The starting design was a 78-residue helical minibinder laid against a DUF2493 domain-containing protein from a marine sediment metagenome. All structures and outcomes described here are predictions from computer models, and none has been tested by experiment.

Target sequence: MKVGFTGTRQGMTDVQCARLELALKELGATEFHHGDCIGADFQAALIVQGMEGIKIVCHPPENPKFRANVPLRPGDTIFPTRHYIERNHDIVDACEHLLVAPLYNAETQRSGTWATYRYAVSRKLPITIIKR

Starting binder sequence: MRRRRRRRRRARIEELILMIRWKGRFIERLEELMKRAKKAGDKEQYRKLKFILQDEKRKLRKTIRELIEEIEAFARLA

The predicted pose of the binder on its target:
């Protein structure tokens, strides 16, 4: 299953990290798509690198200040940088399921993570919220 | 009452074990990245990763202590 991920630059809690690993196993993930940002993307990418049988697909941000630059393994891929909103839509559009790791369990208007969630809802993509 | 408390403690114990497992792998990956940064001569990246690693090890020790406490409390309810 191709699984997309969105989370905040503030990062995940230890509980969210453990729940992410469980969700990927339950979904039978074979691809993991992330945004290569500092915080939650960095954490999630390193967790996936410690698991077996999951290819990482990196969708990096245009702004280098927020880029994590997680090293690629053999077999992993990376897309050209794109505008932040378009990059988030690409992740949703490439995947069969979206994992959302929010800073707050309640949806907010000024959150890029929740904006990606709202786009996935509009595309009728299955979503799992990894509650804080 | 006693059954409900045992169930809650077992669920927390399982959660703490999962946290310890993924954090062990995460720490190993951080150590590998530090090795690469040192080989590349990237002192700033090495320092950044070392700080993250030290913090993660501290958190792991705290999680282990909490697990021990929960196991002991569970045993008293048995």
């Amino acid at each position: 299953m191709k699984v997309g991920f969105t989370g905040t630059r503030q990062g995940m809690t230890d509980v969210q990290c453990a729940r992410l690993e469980l969700a990927l196993k339950e979904l039978g993930a074979t691809e993991f798509h992330h945004g290569d940002c500092i915080g939650a993307d960095f954490q999630a990418a390193l967790i996936v690198q410690g698991m077996e049988g999951i290819k990482i697909v990196c969708h990096p941000p245009e702004n280098p200040k927020f880029r994590a630059n997680v090293p690629l393994r053999p077999g992993d891929t990376i897309f050209p940088t794109r505008h932040y909103i378009e990059r988030n839509h690409d992740i949703v559009d490439a995947c069969e399921h979206l994992l959302v790791a929010p800073l707050y369990n309640a949806e907010t208007q000024r959150s890029g993570t929740w904006a990606t969630y709202r786009y996935a809802v509009s595309r009728k993509l299955p979503i799992t919220i990894i509650k804080r | 009452m006693r059954r409900r408390r045992r169930r809650r403690r077992r669920a927390r114990i399982e959660e703490l074990i999962l946290m310890i497992r993924w954090k062990g792998r995460f720490i190993e990956r951080l150590e590998e990245l530090m090795k690469r940064a040192k080989k590349a001569g990237d002192k700033e990246q090495y320092r950044k990763l070392k700080f993250i690693l030290q913090d993660e090890k501290r958190k792991l020790r705290k999680t282990i202590r909490e697990l021990i406490e929960e196991i002991e409390a569970f045993a008293r309810l048995a």

The binder's first helix lay across a largely helical face of the target. At one end, binder Glu15, Leu18 and Met19 met the target's Asp14, Val15, Arg19 and Leu22. In the middle, binder Trp22 rested on the target's Asp14, Cys17, Ala18 and Ile47 and hydrogen-bonded to the Asp14 backbone. Beside it, binder Lys23 and Arg25 formed salt bridges with the target's Asp14 and Glu21, respectively. Farther along, binder Phe26, Arg29, Leu30 and Leu33 gathered around the target's Leu46, with Leu33 also reaching Pro71 in a target loop. From the second helix, binder Glu56 lay near the like-charged Asp14 of the target.

## Trial 1: R25Y

In the models, R25Y seemed to diminish affinity. Arg25, on the binder's first helix, had paired with the target's Glu21 and rested against Gly50, although it also lay near the target's positive Lys25. The tyrosine variant could not be placed on the target with confidence, so its contacts are unknown. A neutral ring cannot form a salt bridge, which may explain the decline. The starting design was retained.

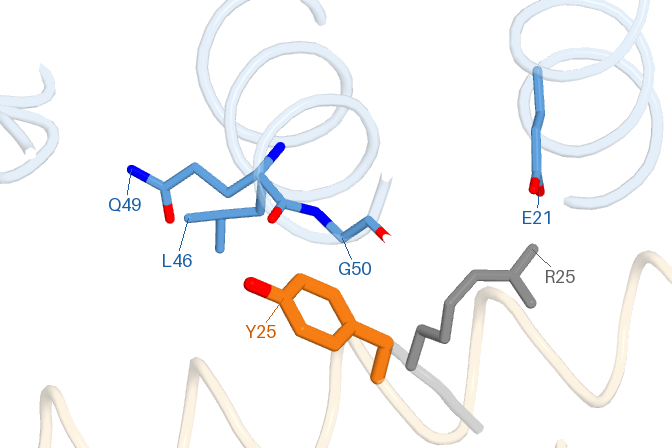
R25Y beside target Glu21, Leu46, Gln49 and Gly50, with the old side chain in gray, the new one in orange and target residues in blue. In every panel, a dashed line is a polar contact in that particular model; only those that persist from model to model count as bonds in the text.

## Trial 2: R29M, L33M and R36Y

The variant combining R29M, L33M and R36Y was compared with the best design so far, and its predicted binding was much worse. These positions follow one face of the first helix. Arg29 had lain against the target's Leu46 and Gln49 and hydrogen-bonded to the latter, Leu33 had covered Leu46 and Pro71, and Arg36 had just grazed Pro71.

No reliable pose emerged for the variant. Methionine can mimic the nonpolar stem of arginine but lacks its hydrogen-bond donors, so the bond to target Gln49 was a plausible casualty. The trial could not apportion blame among the edits, and all were discarded.

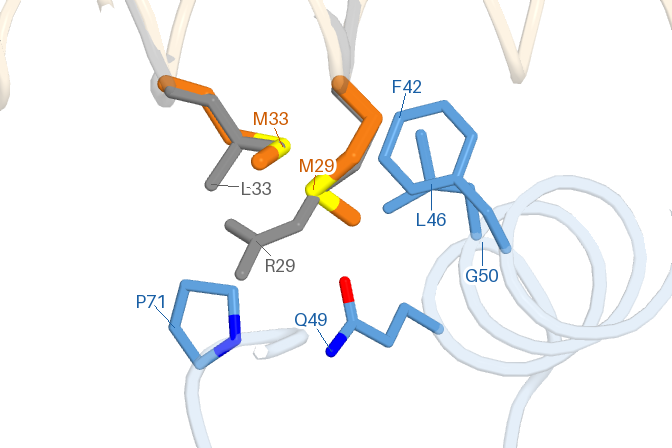
R29M and L33M near target Phe42, Leu46, Gln49, Gly50 and Pro71, with the variant laid onto the earlier design's pose.

## Trial 3: L33I

With L33I, the binder's modelled grip on the target neither tightened nor loosened. Isoleucine met the target's Leu46 and Pro71, just as leucine had. The two side chains are equally large and differ in where they branch, a distinction this nonpolar patch apparently tolerated. Leu33 was kept.

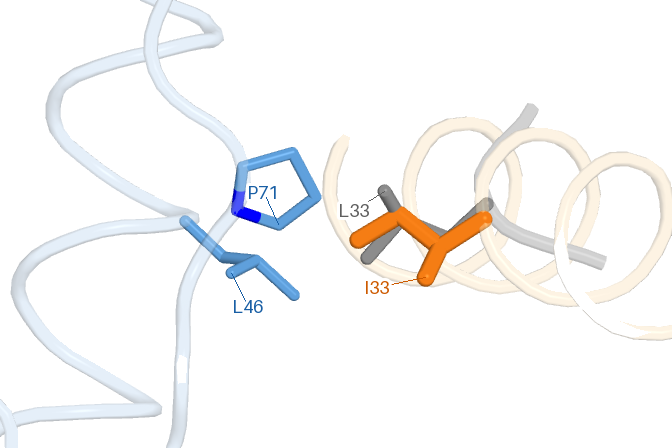
L33I with target Leu46 and Pro71.

## Trial 4: R36L

R36L was predicted to leave affinity intact. Arg36 had only brushed the target's Pro71, and the shorter leucine made no lasting contact. So marginal an interaction probably contributed little in the first place. The edit was not carried forward.

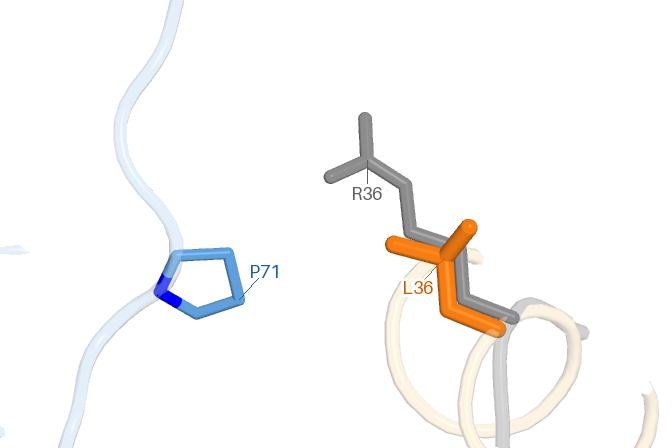
R36L near target Pro71.

## Trial 5: K39E

Set against the best design so far, the K39E variant was judged equivalent in computed binding. Position 39 lies farther along the binder's first helix, where neither lysine nor glutamate engaged the target steadily. The reversal of charge presumably had no nearby target partner to act on. The starting design remained in place.

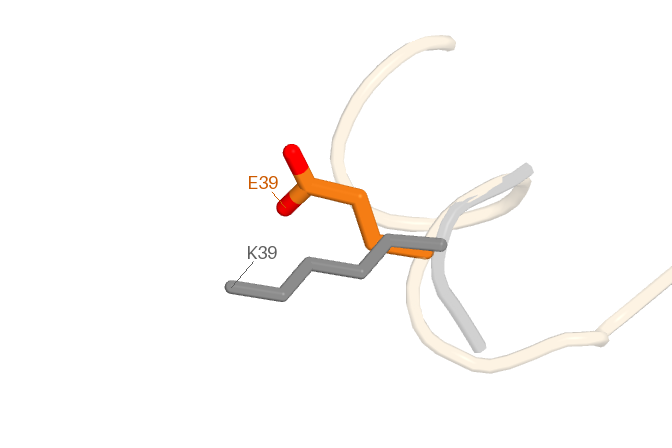
K39E, with no target residue close enough to be drawn.

## Trial 6: Q45R

The predicted grip of the Q45R variant tightened. Gln45, on the binder's second helix, had made no persistent contact, whereas arginine hydrogen-bonded to the backbone of the target's Ala68 and Asn69. Loops often leave backbone carbonyls exposed, and arginine has both the length and the donor groups to reach them. This added attachment probably accounted for the gain, and the variant became the best design so far.

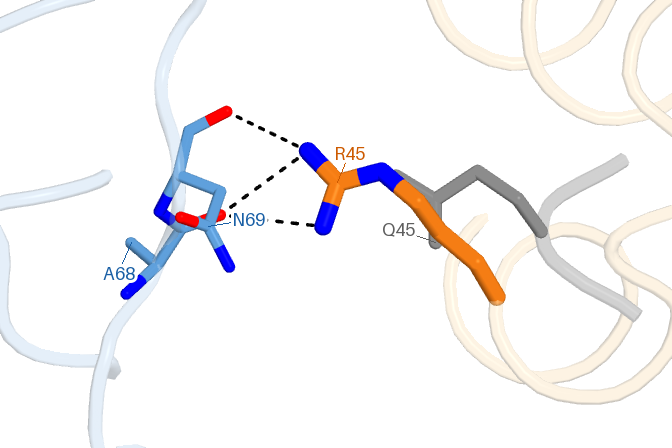
Q45R with target Ala68 and Asn69.

## Trial 7: R36E

R36E, made on the design carrying Arg45, appeared to leave the modelled affinity unchanged. In that design binder Arg36 rested against the target's Pro71, and glutamate gave up the contact. Even with the charge reversed there was no evident cost, again suggesting that this position lay at the margin of the site. The edit was set aside.

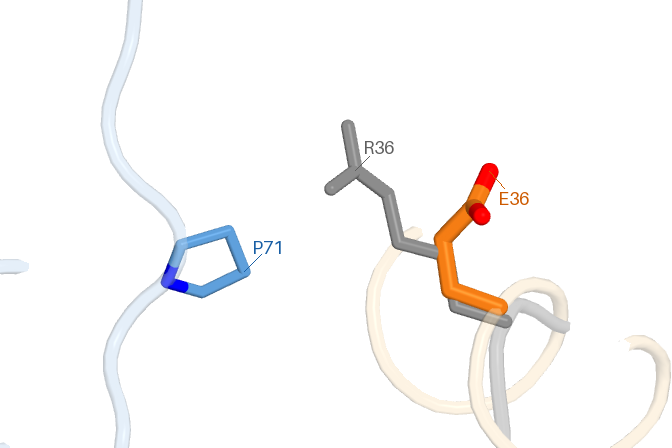
R36E near target Pro71.

## Trial 8: M19A, W22V and F26Y

When the variant carrying M19A, W22V and F26Y was assessed against the best design so far, its predicted binding was far better. All of these edits fell in the middle of the first helix. Ala19 still touched the target's Asp14, as methionine had. Trp22 had spread over the target's Asp14, Cys17, Ala18 and Ile47, while the much smaller valine kept Cys17 and Ile47 and added Glu21. Tyr26 preserved the contacts of phenylalanine with the target's Gln43 and Leu46 and extended to Phe42.

Neighboring contacts shifted as well. Binder Lys23 now lay against the target's Asp14 and Cys17. Binder Arg25 lost its packing and backbone hydrogen bond with target Gly50, binder Leu30 left target Leu46, and binder Arg12 came near the like-charged Arg19 of the target.

One reading is that less bulk at positions 19 and 22 let the helix seat more comfortably, while tyrosine broadened the aromatic contact. No edit was tried alone, so the credit belongs to the set. All three were carried forward with Q45R.

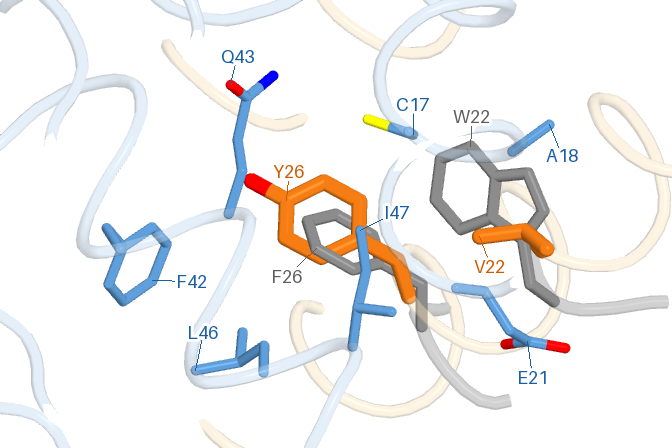
W22V and F26Y among target Cys17, Ala18, Glu21, Phe42, Gln43, Leu46 and Ile47.

## Trial 9: F51A

With F51A, the computed hold on the target was neither firmer nor weaker. Phe51, on the binder's second helix, had no stable contact with the target, and alanine had none either. The ring thus seemed dispensable for the interface, although this says little about its role in the binder's own stability. Phe51 was retained.

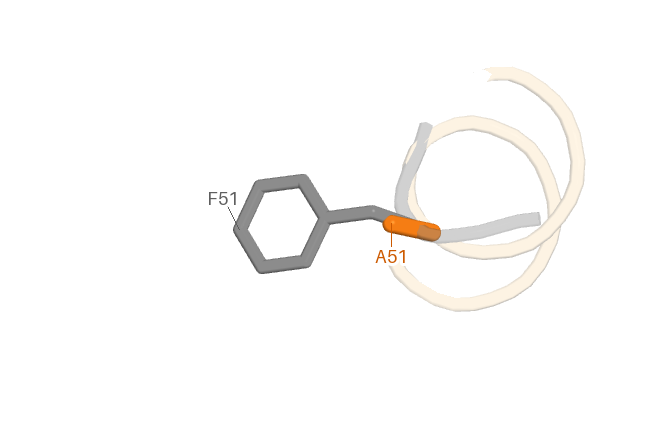
F51A, with no target residue near enough to be shown.

## Trial 10: R25K

R25K seemed to preserve the predicted affinity. Lysine kept the salt bridge that arginine had made with the target's Glu21, and the loss of packing between binder Arg29 and target Gln49 had no apparent cost. Together with the tyrosine result on the starting design, this suggested that position 25 needed a flexible, positively charged side chain, with either basic residue serving. The edit was not adopted.

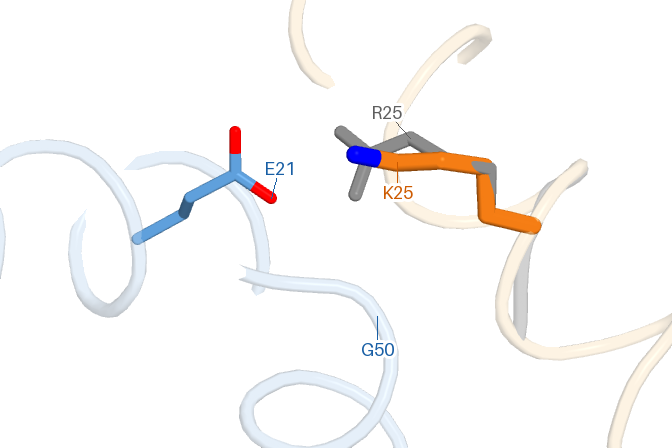
R25K with target Glu21 and Gly50.

## Trial 11: R12F, E15M and K23S

The R12F, E15M and K23S variant was weighed against the best design so far, and its modelled binding was much poorer. Phe12 removed the proximity of like charges between binder Arg12 and target Arg19 but found no steady contact itself. Met15 touched the target's Val15 and Ala18, yet could not reproduce the salt bridge from Glu15 to target Arg19. Ser23 lost both the salt bridge from Lys23 to target Asp14 and the packing against Asp14 and Cys17.

The binder also adopted a different pose. The charge pairs may have held the helix in register, which nonpolar contact alone could not do, though the individual effects were not separated. The variant was rejected.

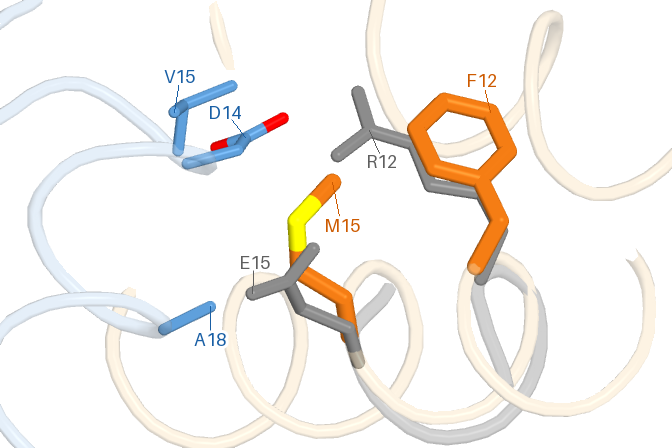
E15M and R12F near target Asp14, Val15 and Ala18, with the old binder laid onto the new pose.

## Trial 12: V22A, R45E and L60I

With V22A, R45E and L60I together, the predicted grip loosened sharply. Ala22 reached only the target's Ala18, abandoning the contacts of valine with Cys17, Glu21 and Ile47. Glu45, which cannot donate hydrogen bonds as arginine does, lost the attachment to the backbone of target Ala68 and Asn69. On the second helix, Ile60 skimmed the target's Asp14 much as leucine had.

Binder Leu18 also came away from the target's Ala18 and Leu22, while binder Leu30 regained target Leu46. The contacts pointed toward positions 22 and 45, without establishing which mattered more. None of the edits was kept.

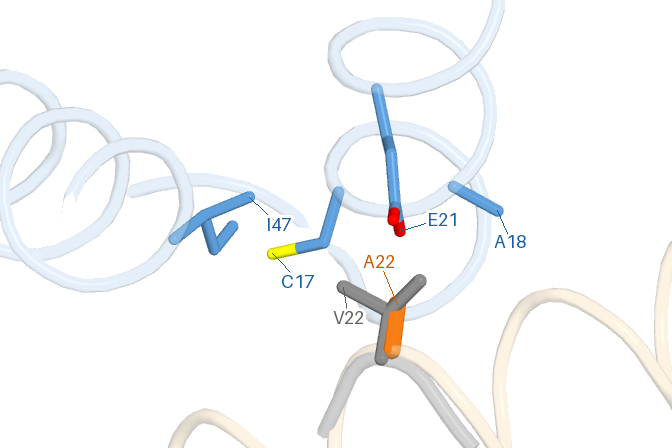
V22A among target Cys17, Ala18, Glu21 and Ile47.

## Trial 13: K35E

K35E appeared to make no real difference to computed affinity. Neither side chain at this position on the first helix held a contact with the target. As at position 39, a charge outside the interface could apparently be reversed with little consequence. The best design so far was unchanged.

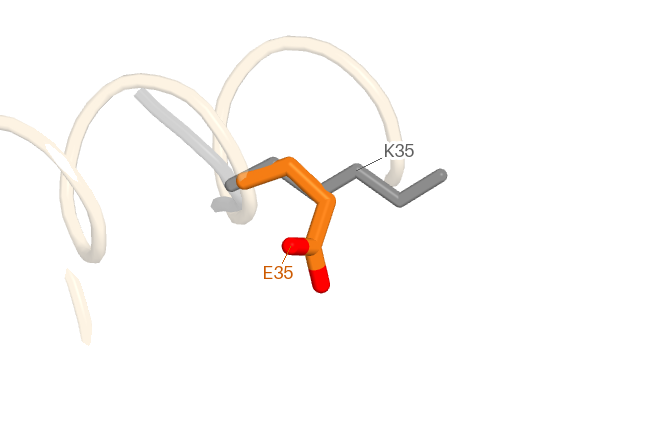
K35E, with no target residue within drawing range.

## Trial 14: V22P

The V22P variant was compared with the best design so far and judged far worse in predicted binding. Where valine had nestled against the target's Cys17, Glu21 and Ile47, proline only grazed Glu21. Binder Lys23 lost its packing on target Cys17, and binder Arg29 its packing on target Gln49, although binder Ala19 gained a contact with target Val15.

Proline lacks the backbone amide hydrogen that helical hydrogen bonding requires, and it tends to kink a helix. The decline may therefore have reflected both lost packing and distortion at the center of the interface. Val22 stayed.

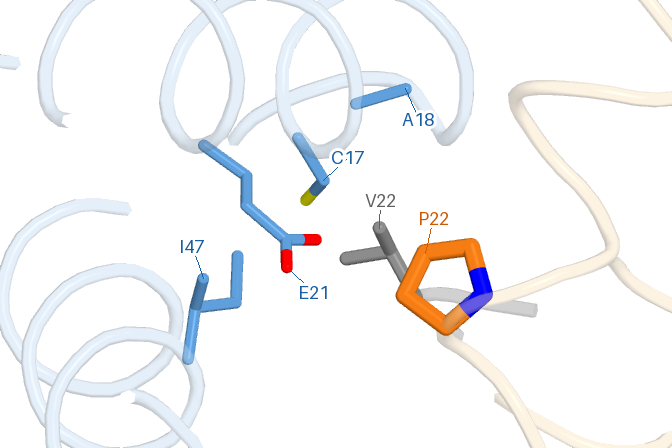
V22P among target Cys17, Ala18, Glu21 and Ile47.

## Trial 15: L33M

The modelled grip of the L33M variant held steady. In the best design so far, Leu33 covered the target's Phe42, Leu46 and Pro71, and methionine did the same. This patch thus appeared to accept several medium-sized hydrophobic side chains. The result also hinted that R29M or R36Y lay behind the decline in trial 2, although that trial used the starting design. Leucine was retained.

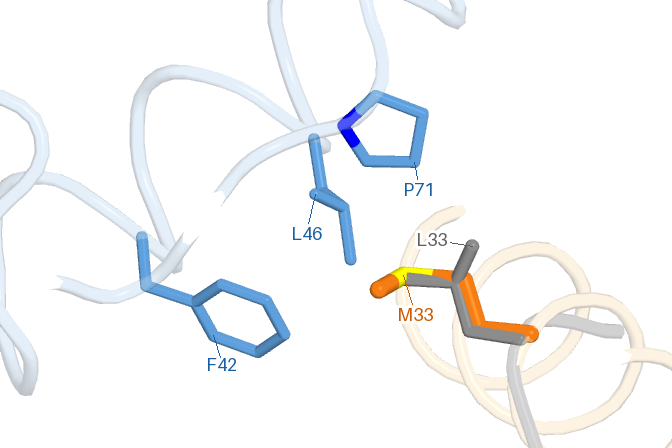
L33M with target Phe42, Leu46 and Pro71.

## Trial 16: R36M

R36M was predicted to leave affinity much as it was. Methionine settled against the target's Pro71, which arginine had scarcely reached in this design, while binder Arg29 lost its packing on target Gln49. These changes may have offset each other, or both may have been too minor to matter. The edit was not taken up.

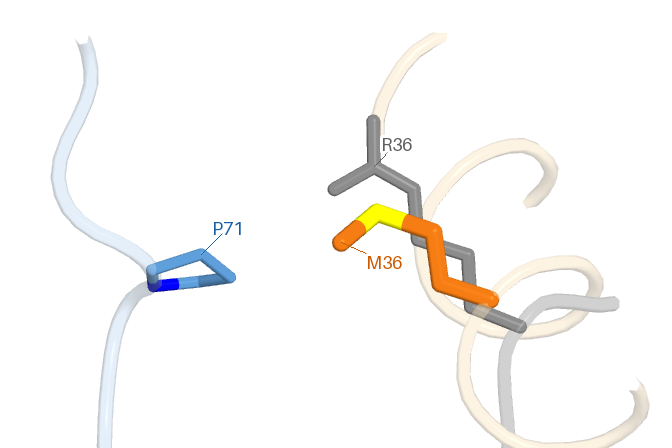
R36M beside target Pro71.

## Trial 17: R36A

Compared with the best design so far, the R36A variant was judged equivalent in predicted binding. Alanine gave up the faint contact with the target's Pro71, and binder Arg29 again ceased to pack against target Gln49. Since leucine, glutamate, methionine and alanine had each been tolerated, position 36 seemed to contribute little. Arg36 was kept.

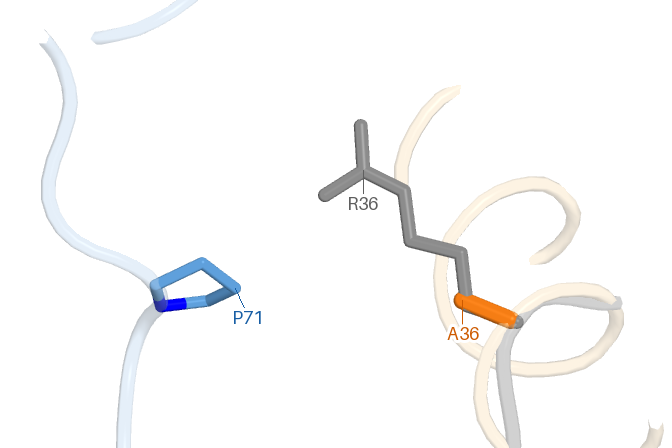
R36A near target Pro71.

## The final design

The best design overall came from trial 8 and differed from the start by M19A, W22V, F26Y and Q45R. Its predicted binding was far better than that of the starting design, and its interface was modelled with confidence.

Final binder sequence: MRRRRRRRRRARIEELILAIRVKGRYIERLEELMKRAKKAGDKERYRKLKFILQDEKRKLRKTIRELIEEIEAFARLA

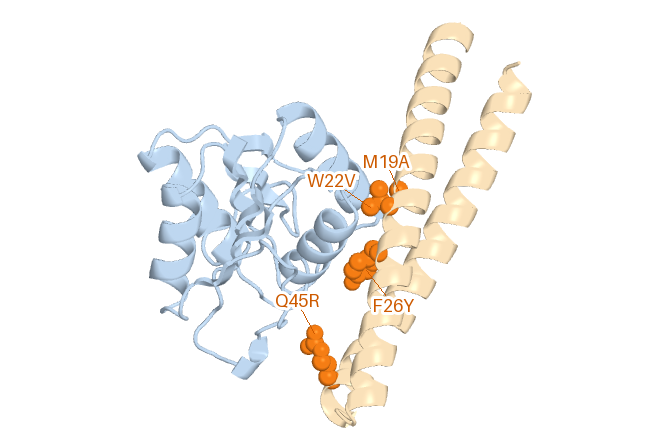
The final complex, with the target in pale blue, the binder in pale orange and the side chains that differ from the start as orange spheres.

## What the target wants from a binder

The predictions favor an unbroken helix with a compact hydrophobic center. Binder Val22 against the target's Cys17 and Ile47, a small residue at position 19 and Tyr26 over the target's Phe42, Gln43 and Leu46 were favored as a group. Position 33 accepted leucine, isoleucine or methionine against target Leu46 and Pro71.

Around this center, the models favor matched polar partners: arginine or lysine at binder position 25 for target Glu21, and arginine at 45 for the loop backbone at target Ala68 and Asn69. Binder Glu15, Lys23 and Arg29, facing target Arg19, Asp14 and Gln49 respectively, also seem worth preserving, although they were changed only alongside other residues. On the second helix, binder Glu56 and Thr63 hydrogen-bonded to target Gln43 and Asp14 in the final model, but their importance was not tested.

The predictions argue against proline at position 22, tyrosine at 25, and combinations that strip away the salt bridges or both shrink Val22 to alanine and make position 45 acidic. Single edits at binder positions 35, 36, 39 and 51 offered no computed advantage.